What makes a nanobody better against an OmpA family protein: a design-by-design walkthrough

The target is an OmpA family protein from Betaproteobacteria, and the sequence here may be only one domain of it. OmpA-like domains are commonly found in the bacterial cell envelope, where many bind peptidoglycan. The binder is a nanobody. The structures and the binding outcomes below all come from a structure prediction model; nothing was measured at the bench.

Target sequence: MTPGDEIRGVASASPSPSNDLADKVKGLNLEVVIAVGHTDSVGSDAYNEKLSVKRSEAVKAYLADKGIDASKIYTEGKGEKQPVADNKSADGRAQNRRVEIEVVGTRAK
Starting nanobody: QVQLQESGGGLVQPGGSLRLSCAASGSSFKYFNIGWYRQPPGKQREWVATIEPFGLATYADSVKGRFAISRDNAKNTVYLQMNDLKPEDTAVYYCNAFVFLVRSWGQGTQVTVSS

Predicted structure:
Amino acid sequence: MTPGDEIRGVASASPSPSNDLADKVKGLNLEVVIAVGHTDSVGSDAYNEKLSVKRSEAVKAYLADKGIDASKIYTEGKGEKQPVADNKSADGRAQNRRVEIEVVGTRAK
Amino acid sequence: QVQLQESGGGLVQPGGSLRLSCAASGSSFKYFNIGWYRQPPGKQREWVATIEPFGLATYADSVKGRFAISRDNAKNTVYLQMNDLKPEDTAVYYCNAFVFLVRSWGQGTQVTVSS
């Protein structure tokens, strides 16, 4: 598997992260899910801001389809302004094209 | 989850065209990013093109202007139209569906470009 120039998902959860966020949150009393979209540096700031919002909204739609209460899912786009890797390389740009998810909740019981 | 099946590969002469199809089963196809990857003989798998759920298409530099990716969410299918094919396009082509952390791969279809 050679993901290269694909769009990445990045998850952060309290208490525990997992590889499939939808499966992970089934056992939680959810407070909020925050999806933050990001781009690489190719294109204008304005274009990338809109693109990053669209990416986070696509993830929200998927999570809602999987049963997460849409009223608890908030979306945000940061455009190209928060890189996590070097935009001068293809691999770095692929890492920057991402949606980050933070899940806040408590375990049931 | 999403299960994927590629089709449309084959033998073609240089300068020719092929259209690959990636048919998906499962209820969530419309939410997935769909990508095409290829593995040339003796080389690592490399990215070719991606189409996002809202229709944005992106391409590797080596195929820009020759390949076109499209999706039909009603038919749960993504297409890769490959034009002006060259011997270096010879590879096994895989489709891949992913959203966030969820990823599924197809089994691949062989494309051979030879005289």

Numbering is sequential along each chain, not an antibody scheme. The site combines a loop around target Ser14 to Asp20, a greasy patch including target Leu21, Val59 and Ile101, and helical surface with target Tyr62, Asp65 and the basic pair Lys54 and Arg55. At the start, binder Tyr31 lies against target Ala61, Tyr62 and Asp65, binder Glu52 forms a salt bridge with target Arg55, and the CDR3 loop covers much of the rest. Each design below changes the best one so far, which I'll call the baseline.

The first design is F100V + R103E, both in CDR3. In the baseline, Phe100 sits against target Gly9, Val10, Ala11, Leu21 and Ile101, while Arg103 has a salt bridge with target Glu6. Flag on F100V + R103E: possible affinity gain, by a plain margin in the prediction, so both changes carry forward. The pose shifts. Val100 now meets target Leu21, Val59, Tyr62 and Ile101, and Glu103 rests on target Pro15 while its side chain hydrogen-bonds to the backbone of target Ser16. A smaller greasy side chain may suit that patch better, though the two changes can't be separated here.

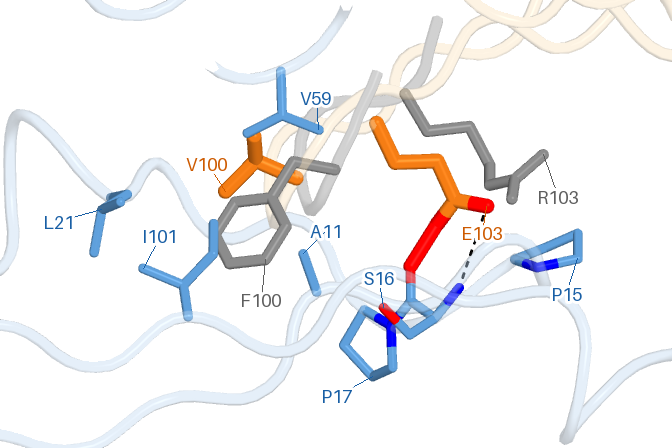
F100V and R103E with target Ala11, Pro15, Ser16, Pro17, Leu21, Val59 and Ile101; the old side chains are gray, the new ones orange and the target's residues blue. Here and below, any dashes link polar atoms that lie close in one sampled model; a bond that most other predictions lack is treated as absent in the text.

Next is F32I + P53G. Phe32 in CDR1 touches target Tyr62, and Pro53 in CDR2 only grazes target Ala58. The likely effect of F32I + P53G is that binding gets much weaker, as predicted, so the baseline stands. The model doesn't settle on a placement for this variant, so there are no new contacts to read. Losing an aromatic ring near target Tyr62 may hurt, and glycine may loosen CDR2, but the pair doesn't say which matters.

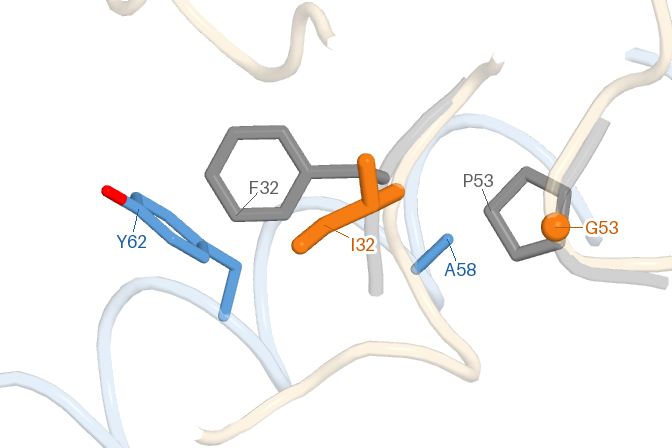
F32I and P53G with target Ala58 and Tyr62.

L56V is a single change in CDR2. Leu56 sits against target Leu51, one greasy side chain on another. Log entry for L56V: binder likely far looser than the baseline, so leucine stays. The predicted placement is again unreliable. Valine is a little smaller and may reach target Leu51 less well, but that is a modest difference for such a large predicted drop, and the contacts don't explain its size.

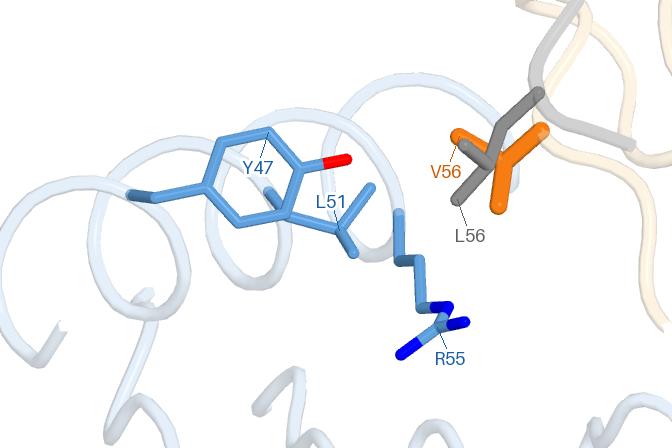
L56V with target Tyr47, Leu51 and Arg55.

Y31N + V100I touches two loops. Tyr31 lies on target Ala61, Tyr62 and Asp65, and Val100 sits among target Leu21, Val59, Tyr62 and Ile101. Scored against the baseline, Y31N + V100I is predicted to bind worse, and neither change is kept. Asn31 still meets target Ala61 and Tyr62 but loses Asp65. Ile100 actually gains neighbors, adding target Ala11 and Leu63. So more contact doesn't mean a better prediction here; the smaller, non-aromatic Asn31 is one plausible cost.

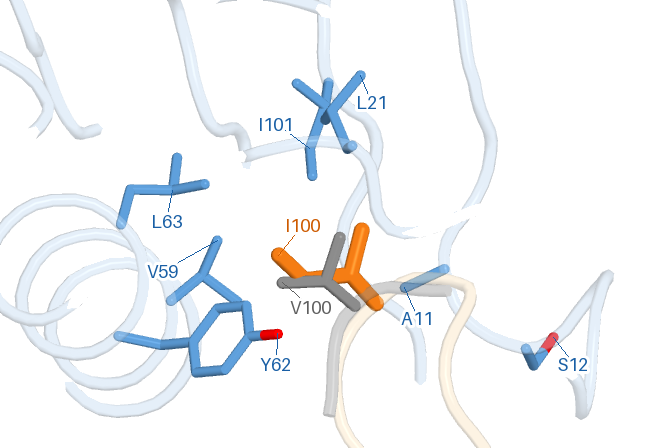
V100I with target Ala11, Ser12, Leu21, Val59, Tyr62, Leu63 and Ile101.

Now four CDR3 changes at once: N96R + F98T + V102T + E103A. Asn96 is only near target Pro15, Phe98 sits on target Ala13, Val102 touches target Asp20, and Glu103 has its Pro15 contact and its hydrogen bond to the Ser16 backbone. My guess is that N96R + F98T + V102T + E103A weakens predicted binding, by a plain margin, so the baseline is unchanged. Arg96 picks up a side-chain hydrogen bond to the backbone of target Ser16, but Thr98, Thr102 and Ala103 make only slight contact. Trading larger side chains for small ones probably costs more than the arginine returns.

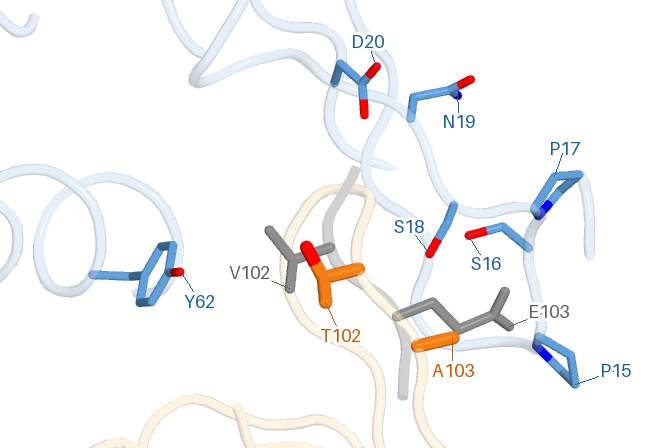
E103A and V102T with target Pro15, Ser16, Pro17, Ser18, Asn19, Asp20 and Tyr62.

S28Y + L56M + N96S + E103M spreads across all three CDRs. Ser28 hydrogen-bonds to target Asp65, Leu56 meets target Leu51, Asn96 is near target Pro15, and Glu103 does the job just described. Flag on S28Y + L56M + N96S + E103M: possible affinity loss, and a large one in the prediction. The baseline stays. No trustworthy placement comes out, so the new side chains can't be assessed one by one. Replacing Glu103 with methionine removes a charge and a hydrogen-bonding group, which may be part of it.

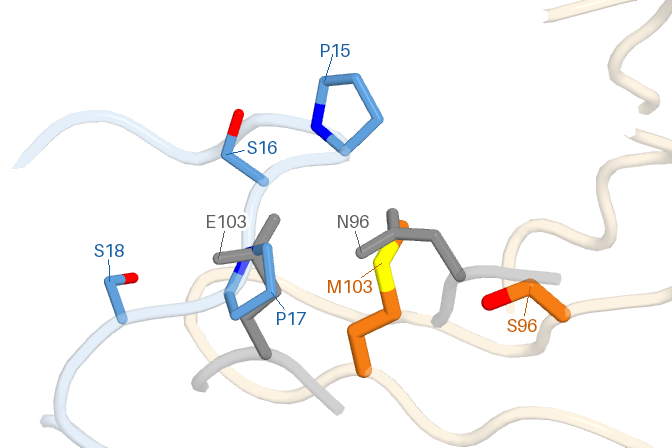
E103M and N96S with target Pro15, Ser16, Pro17 and Ser18.

F98G + L101G strips two large side chains from CDR3. Phe98 rests on target Ala13; Leu101 lies against target Asn19 and shares a backbone-to-backbone hydrogen bond with it. The likely effect of F98G + L101G is that binding gets stronger, again as a prediction, and both glycines join the baseline. Gly98 has no steady contact and Gly101 is only close to target Asn19 and Asp20. Meanwhile the backbone of Val100 gains a hydrogen bond with the backbone of target Leu21, and Ser28 now touches target Tyr62. Glycine's small size and flexibility may let the loop settle more closely, although the pair hides each one's share.

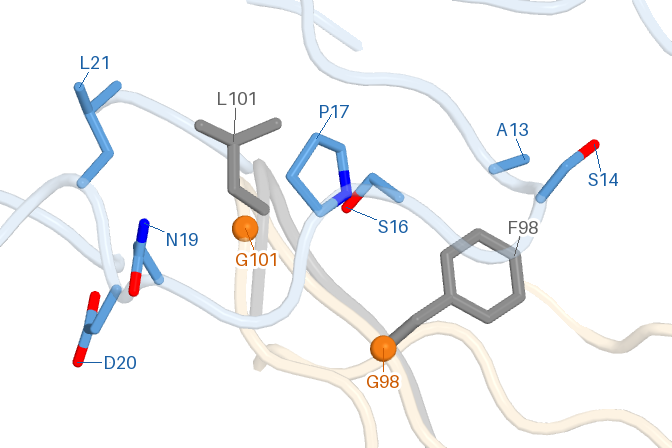
L101G and F98G with target Ala13, Ser14, Ser16, Pro17, Asn19, Asp20 and Leu21.

Y31E + G101A comes next. Tyr31 still covers target Ala61, Tyr62 and Asp65, and Gly101 sits lightly by target Asn19 and Asp20. Log entry for Y31E + G101A: binder likely far looser than the baseline, so neither is adopted. The model offers no dependable pose. Glu31 would give up an aromatic ring and put a negative charge near target Asp65, a reasonable suspect, but G101A came along and isn't cleared.

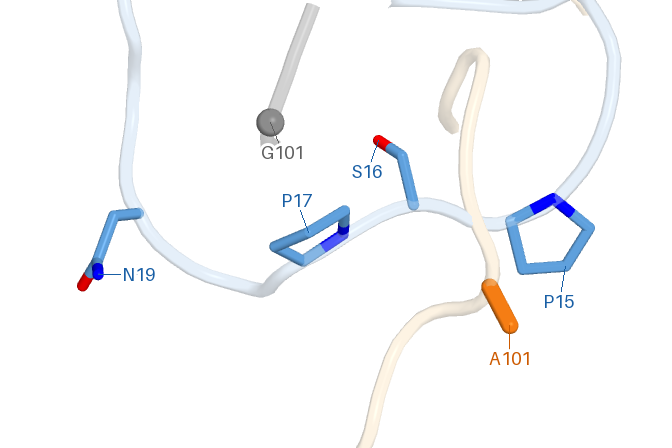
G101A, laid onto the earlier design's pose, with target Pro15, Ser16, Pro17 and Asn19.

P53S is a single CDR2 change. Pro53 makes only light contact with target Ala58. Scored against the baseline, P53S is predicted to bind better, and Ser53 is carried forward. The listed contact is the same slight touch on target Ala58, so contacts don't explain the gain. Serine is less rigid than proline, which might help CDR2 sit well, but that is only an inference.

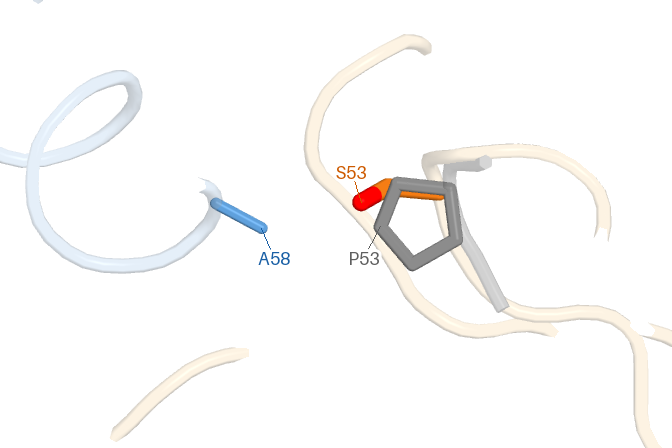
P53S with target Ala58.

F54I + L56V + T58N + V102Y brings L56V back in new company. Phe54 touches target Leu51, Lys54 and Arg55, Leu56 touches target Leu51, Thr58 has no steady partner, and Val102 meets target Asp20. My guess is that F54I + L56V + T58N + V102Y strengthens predicted binding, so all four enter the baseline. The pose shifts: Ile54 keeps target Lys54 and Arg55, Val56 makes only light contact, Asn58 now reaches target Arg97, and Tyr102 stays on target Asp20. The new polar contact at Asn58 may help, but no single change earns the credit. L56V looked bad alone, so its effect seems to depend on its surroundings.

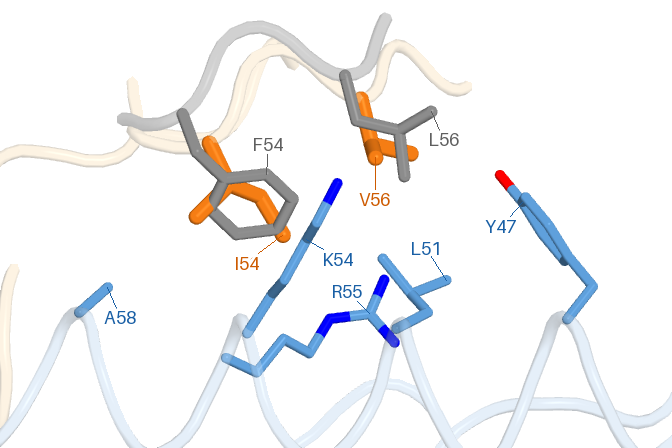
F54I and L56V with target Tyr47, Leu51, Lys54, Arg55 and Ala58.

E103S + S104L sits at the end of CDR3. Glu103 rests on target Pro15, and Ser104 is only near that same residue. Flag on E103S + S104L: possible affinity loss, predicted to be large, so the baseline holds. The pose shifts, Ser103 only skims target Ser16, Pro17 and Ser18, and Leu104 finds no steady partner. A shorter side chain at 103 and a greasy one with nothing to cover are both plausible costs.

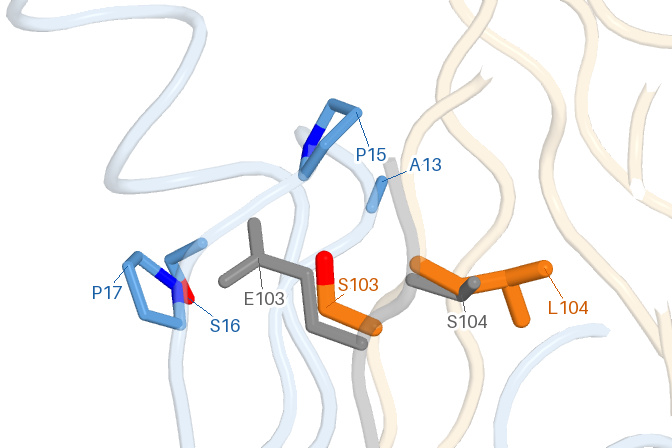
E103S and S104L with target Ala13, Pro15, Ser16 and Pro17.

I54F + V100F + G101L + E103R puts the starting residues back at four positions. Ile54 touches target Lys54 and Arg55; Val100 sits among target Leu21, Val59, Tyr62 and Ile101 with its backbone bonded to Leu21; Gly101 is near target Ser14, Asn19 and Asp20; Glu103 rests on target Pro15. The likely effect of I54F + V100F + G101L + E103R is that binding gets much weaker, by prediction, and none is kept. The placement is unreliable. The added bulk in CDR3 may no longer fit, but four changes together can't show which one does the damage.

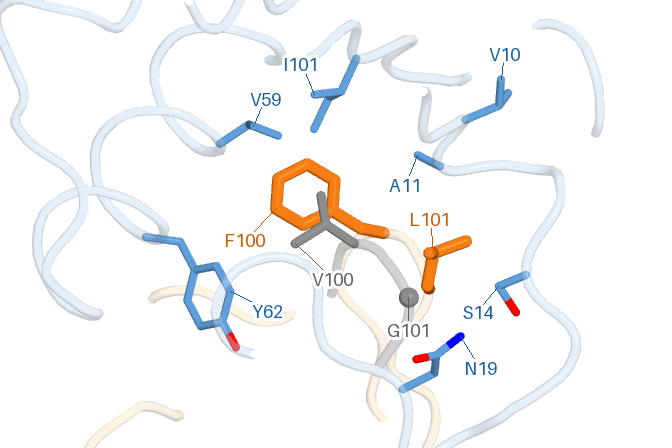
V100F and G101L with target Val10, Ala11, Ser14, Asn19, Val59, Tyr62 and Ile101.

V100F then appears alone, with Val100 in the same greasy surroundings. Log entry for V100F: binder likely far looser than the baseline, so valine stays. Phe100 keeps the backbone hydrogen bond with target Leu21 and touches target Ala11, Val59 and Tyr62, but loses side-chain contact with Leu21 and Ile101 as the pose shifts. The larger ring probably fits this patch less well than valine.

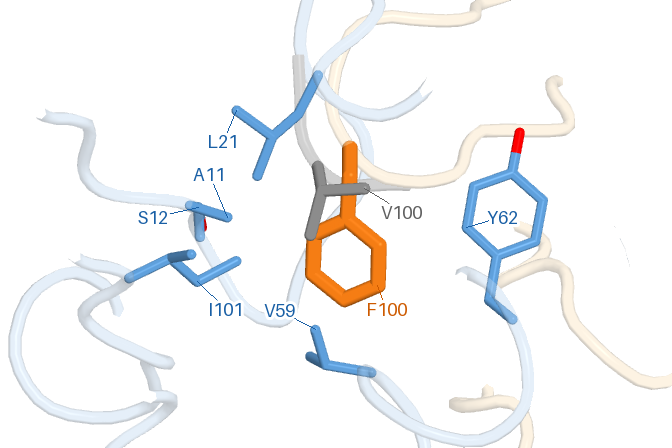
V100F with target Ala11, Ser12, Leu21, Val59, Tyr62 and Ile101.

E52D is the smallest of edits: the same charge on a shorter side chain. Glu52 holds the salt bridge with target Arg55. Scored against the baseline, E52D is predicted to bind far worse, so Glu52 remains. The model gives no reliable placement. The shorter reach toward target Arg55 is the obvious suspect, though an unreliable pose can't confirm it.

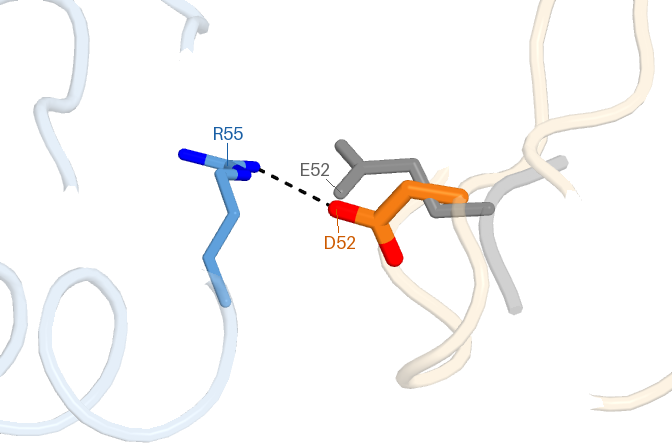
E52D with target Arg55.

F32Y + E52D pairs that change with one in CDR1. Phe32 has no steady target contact in the current baseline, and Glu52 is still bridged to target Arg55. My guess is that F32Y + E52D weakens predicted binding, and by a lot; the baseline stays. Yet Asp52 keeps a salt bridge with target Arg55, Tyr32 comes near target Tyr62, and Ile54 and Val56 both gain target Leu51. The contacts don't explain this result, so lost reach can't be the whole story for E52D.

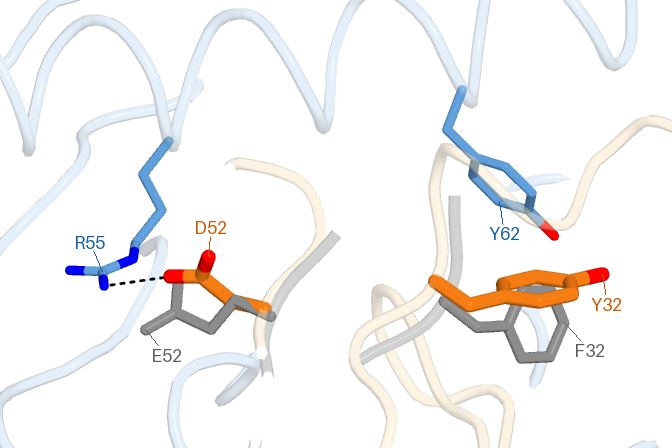
E52D and F32Y with target Arg55 and Tyr62.

Y31K + G101Y changes CDR1 and CDR3. Tyr31 covers target Ala61, Tyr62 and Asp65, while Gly101 lies lightly near target Ser14, Asn19 and Asp20. Flag on Y31K + G101Y: possible affinity loss, large in the prediction, so both are dropped. There is no dependable pose. Lysine's positive charge could in principle suit target Asp65, but it lacks tyrosine's aromatic ring, and Tyr101 adds bulk where glycine was.

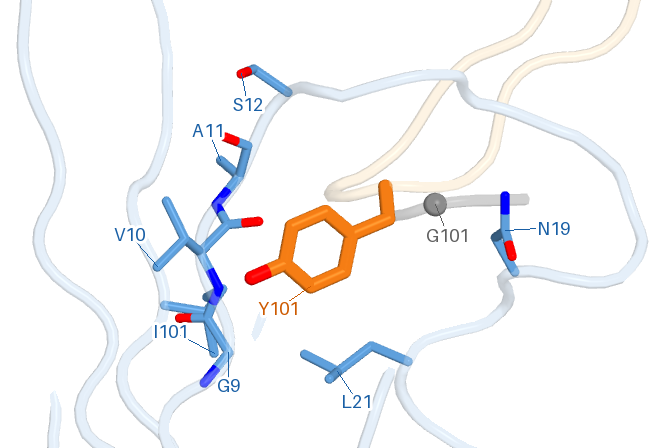
G101Y with target Gly9, Val10, Ala11, Ser12, Asn19, Leu21 and Ile101.

E52F + S104K swaps the acid for an aromatic ring. Glu52 is bridged to target Arg55, and Ser104 is only close to target Pro15. The likely effect of E52F + S104K is that binding gets much weaker, as computed, and the baseline is kept. The placement can't be trusted. Phenylalanine has no charge to pair with target Arg55, which is probably a cost, with S104K's share unknown.

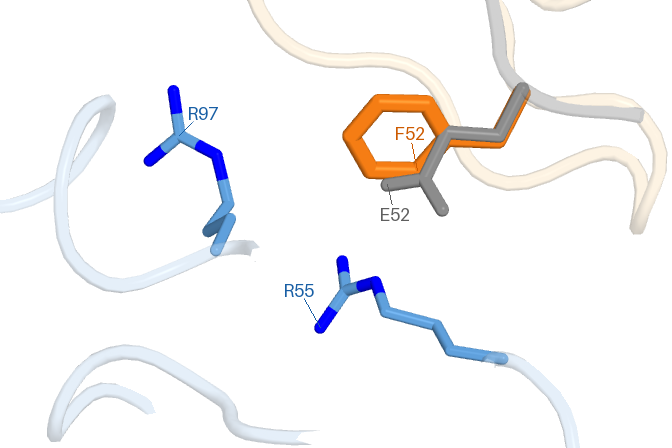
E52F, laid onto the earlier design's pose, with target Arg55 and Arg97.

S53T + G101Y tries Tyr101 with a different partner. Ser53 lightly touches target Ala58, and Gly101 is loosely placed near target Ser14, Asn19 and Asp20. Log entry for S53T + G101Y: binder likely looser than the baseline, by a plain margin, so neither is kept. Tyr101 lies on target Asn19 and its backbone hydrogen-bonds with that of target Ser16. Asn58 gains a hydrogen bond to target Arg97, but Ile54 loses Arg55. Bulk at 101 may disturb the fit elsewhere, despite its own new contacts.

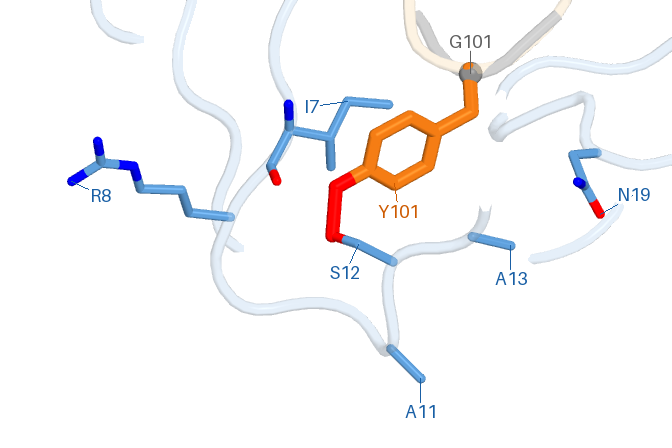
G101Y with target Ile7, Arg8, Ala11, Ser12, Ala13 and Asn19.

Y102F removes just a hydroxyl. Tyr102 lies against target Asp20. Scored against the baseline, Y102F is predicted to be about equivalent, so Tyr102 stays. Phe102 also rests on target Asp20, although the pose shifts. The hydroxyl probably contributes little.

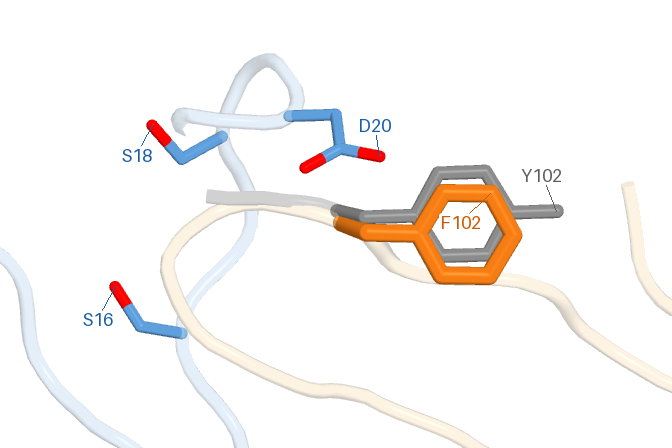
Y102F with target Ser16, Ser18 and Asp20.

The overall best is therefore the design that took in F54I + L56V + T58N + V102Y on top of the earlier gains. It is predicted to bind far better than the starting nanobody, with a confident interface.

Final nanobody: QVQLQESGGGLVQPGGSLRLSCAASGSSFKYFNIGWYRQPPGKQREWVATIESIGVANYADSVKGRFAISRDNAKNTVYLQMNDLKPEDTAVYYCNAGVVGYESWGQGTQVTVSS

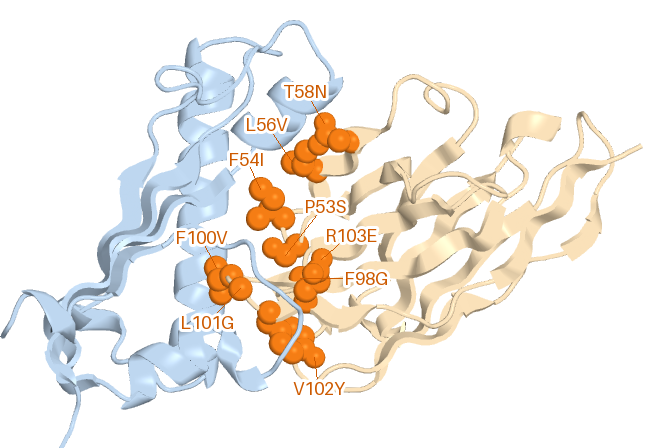
The whole final complex, with the target pale blue, the binder pale orange and the side chains that differ from the start as orange spheres.

So what does this target want? The predictions favor keeping tyrosine at binder 31, over target Ala61, Tyr62 and Asp65: asparagine, glutamate and lysine all came in losing designs, though always with a second change. They favor glutamate at 52, facing target Arg55; aspartate fails even alone, and phenylalanine fails in a pair. At 100 they favor valine for the patch of target Leu21, Val59, Tyr62 and Ile101. Phenylalanine loses there on its own, while isoleucine is only suspect because it came with Y31N.

Around the target's Ser14 to Asp20 loop, the predictions favor glycine at 101, with alanine, leucine and tyrosine all in losing combinations, and glutamate at 103, where every later replacement sat in a losing group. An aromatic at 102 works against target Asp20, with or without the hydroxyl. In CDR2, serine at 53 is favored over proline, while Ile54, Val56 and Asn58 are supported only as a set that arrived with Tyr102. One loose end is binder Lys64, which sits near target Arg93 with the same charge; no design tests it. Above all, avoid adding bulk to CDR3 just to gain contacts, since several designs that did so were predicted to bind worse.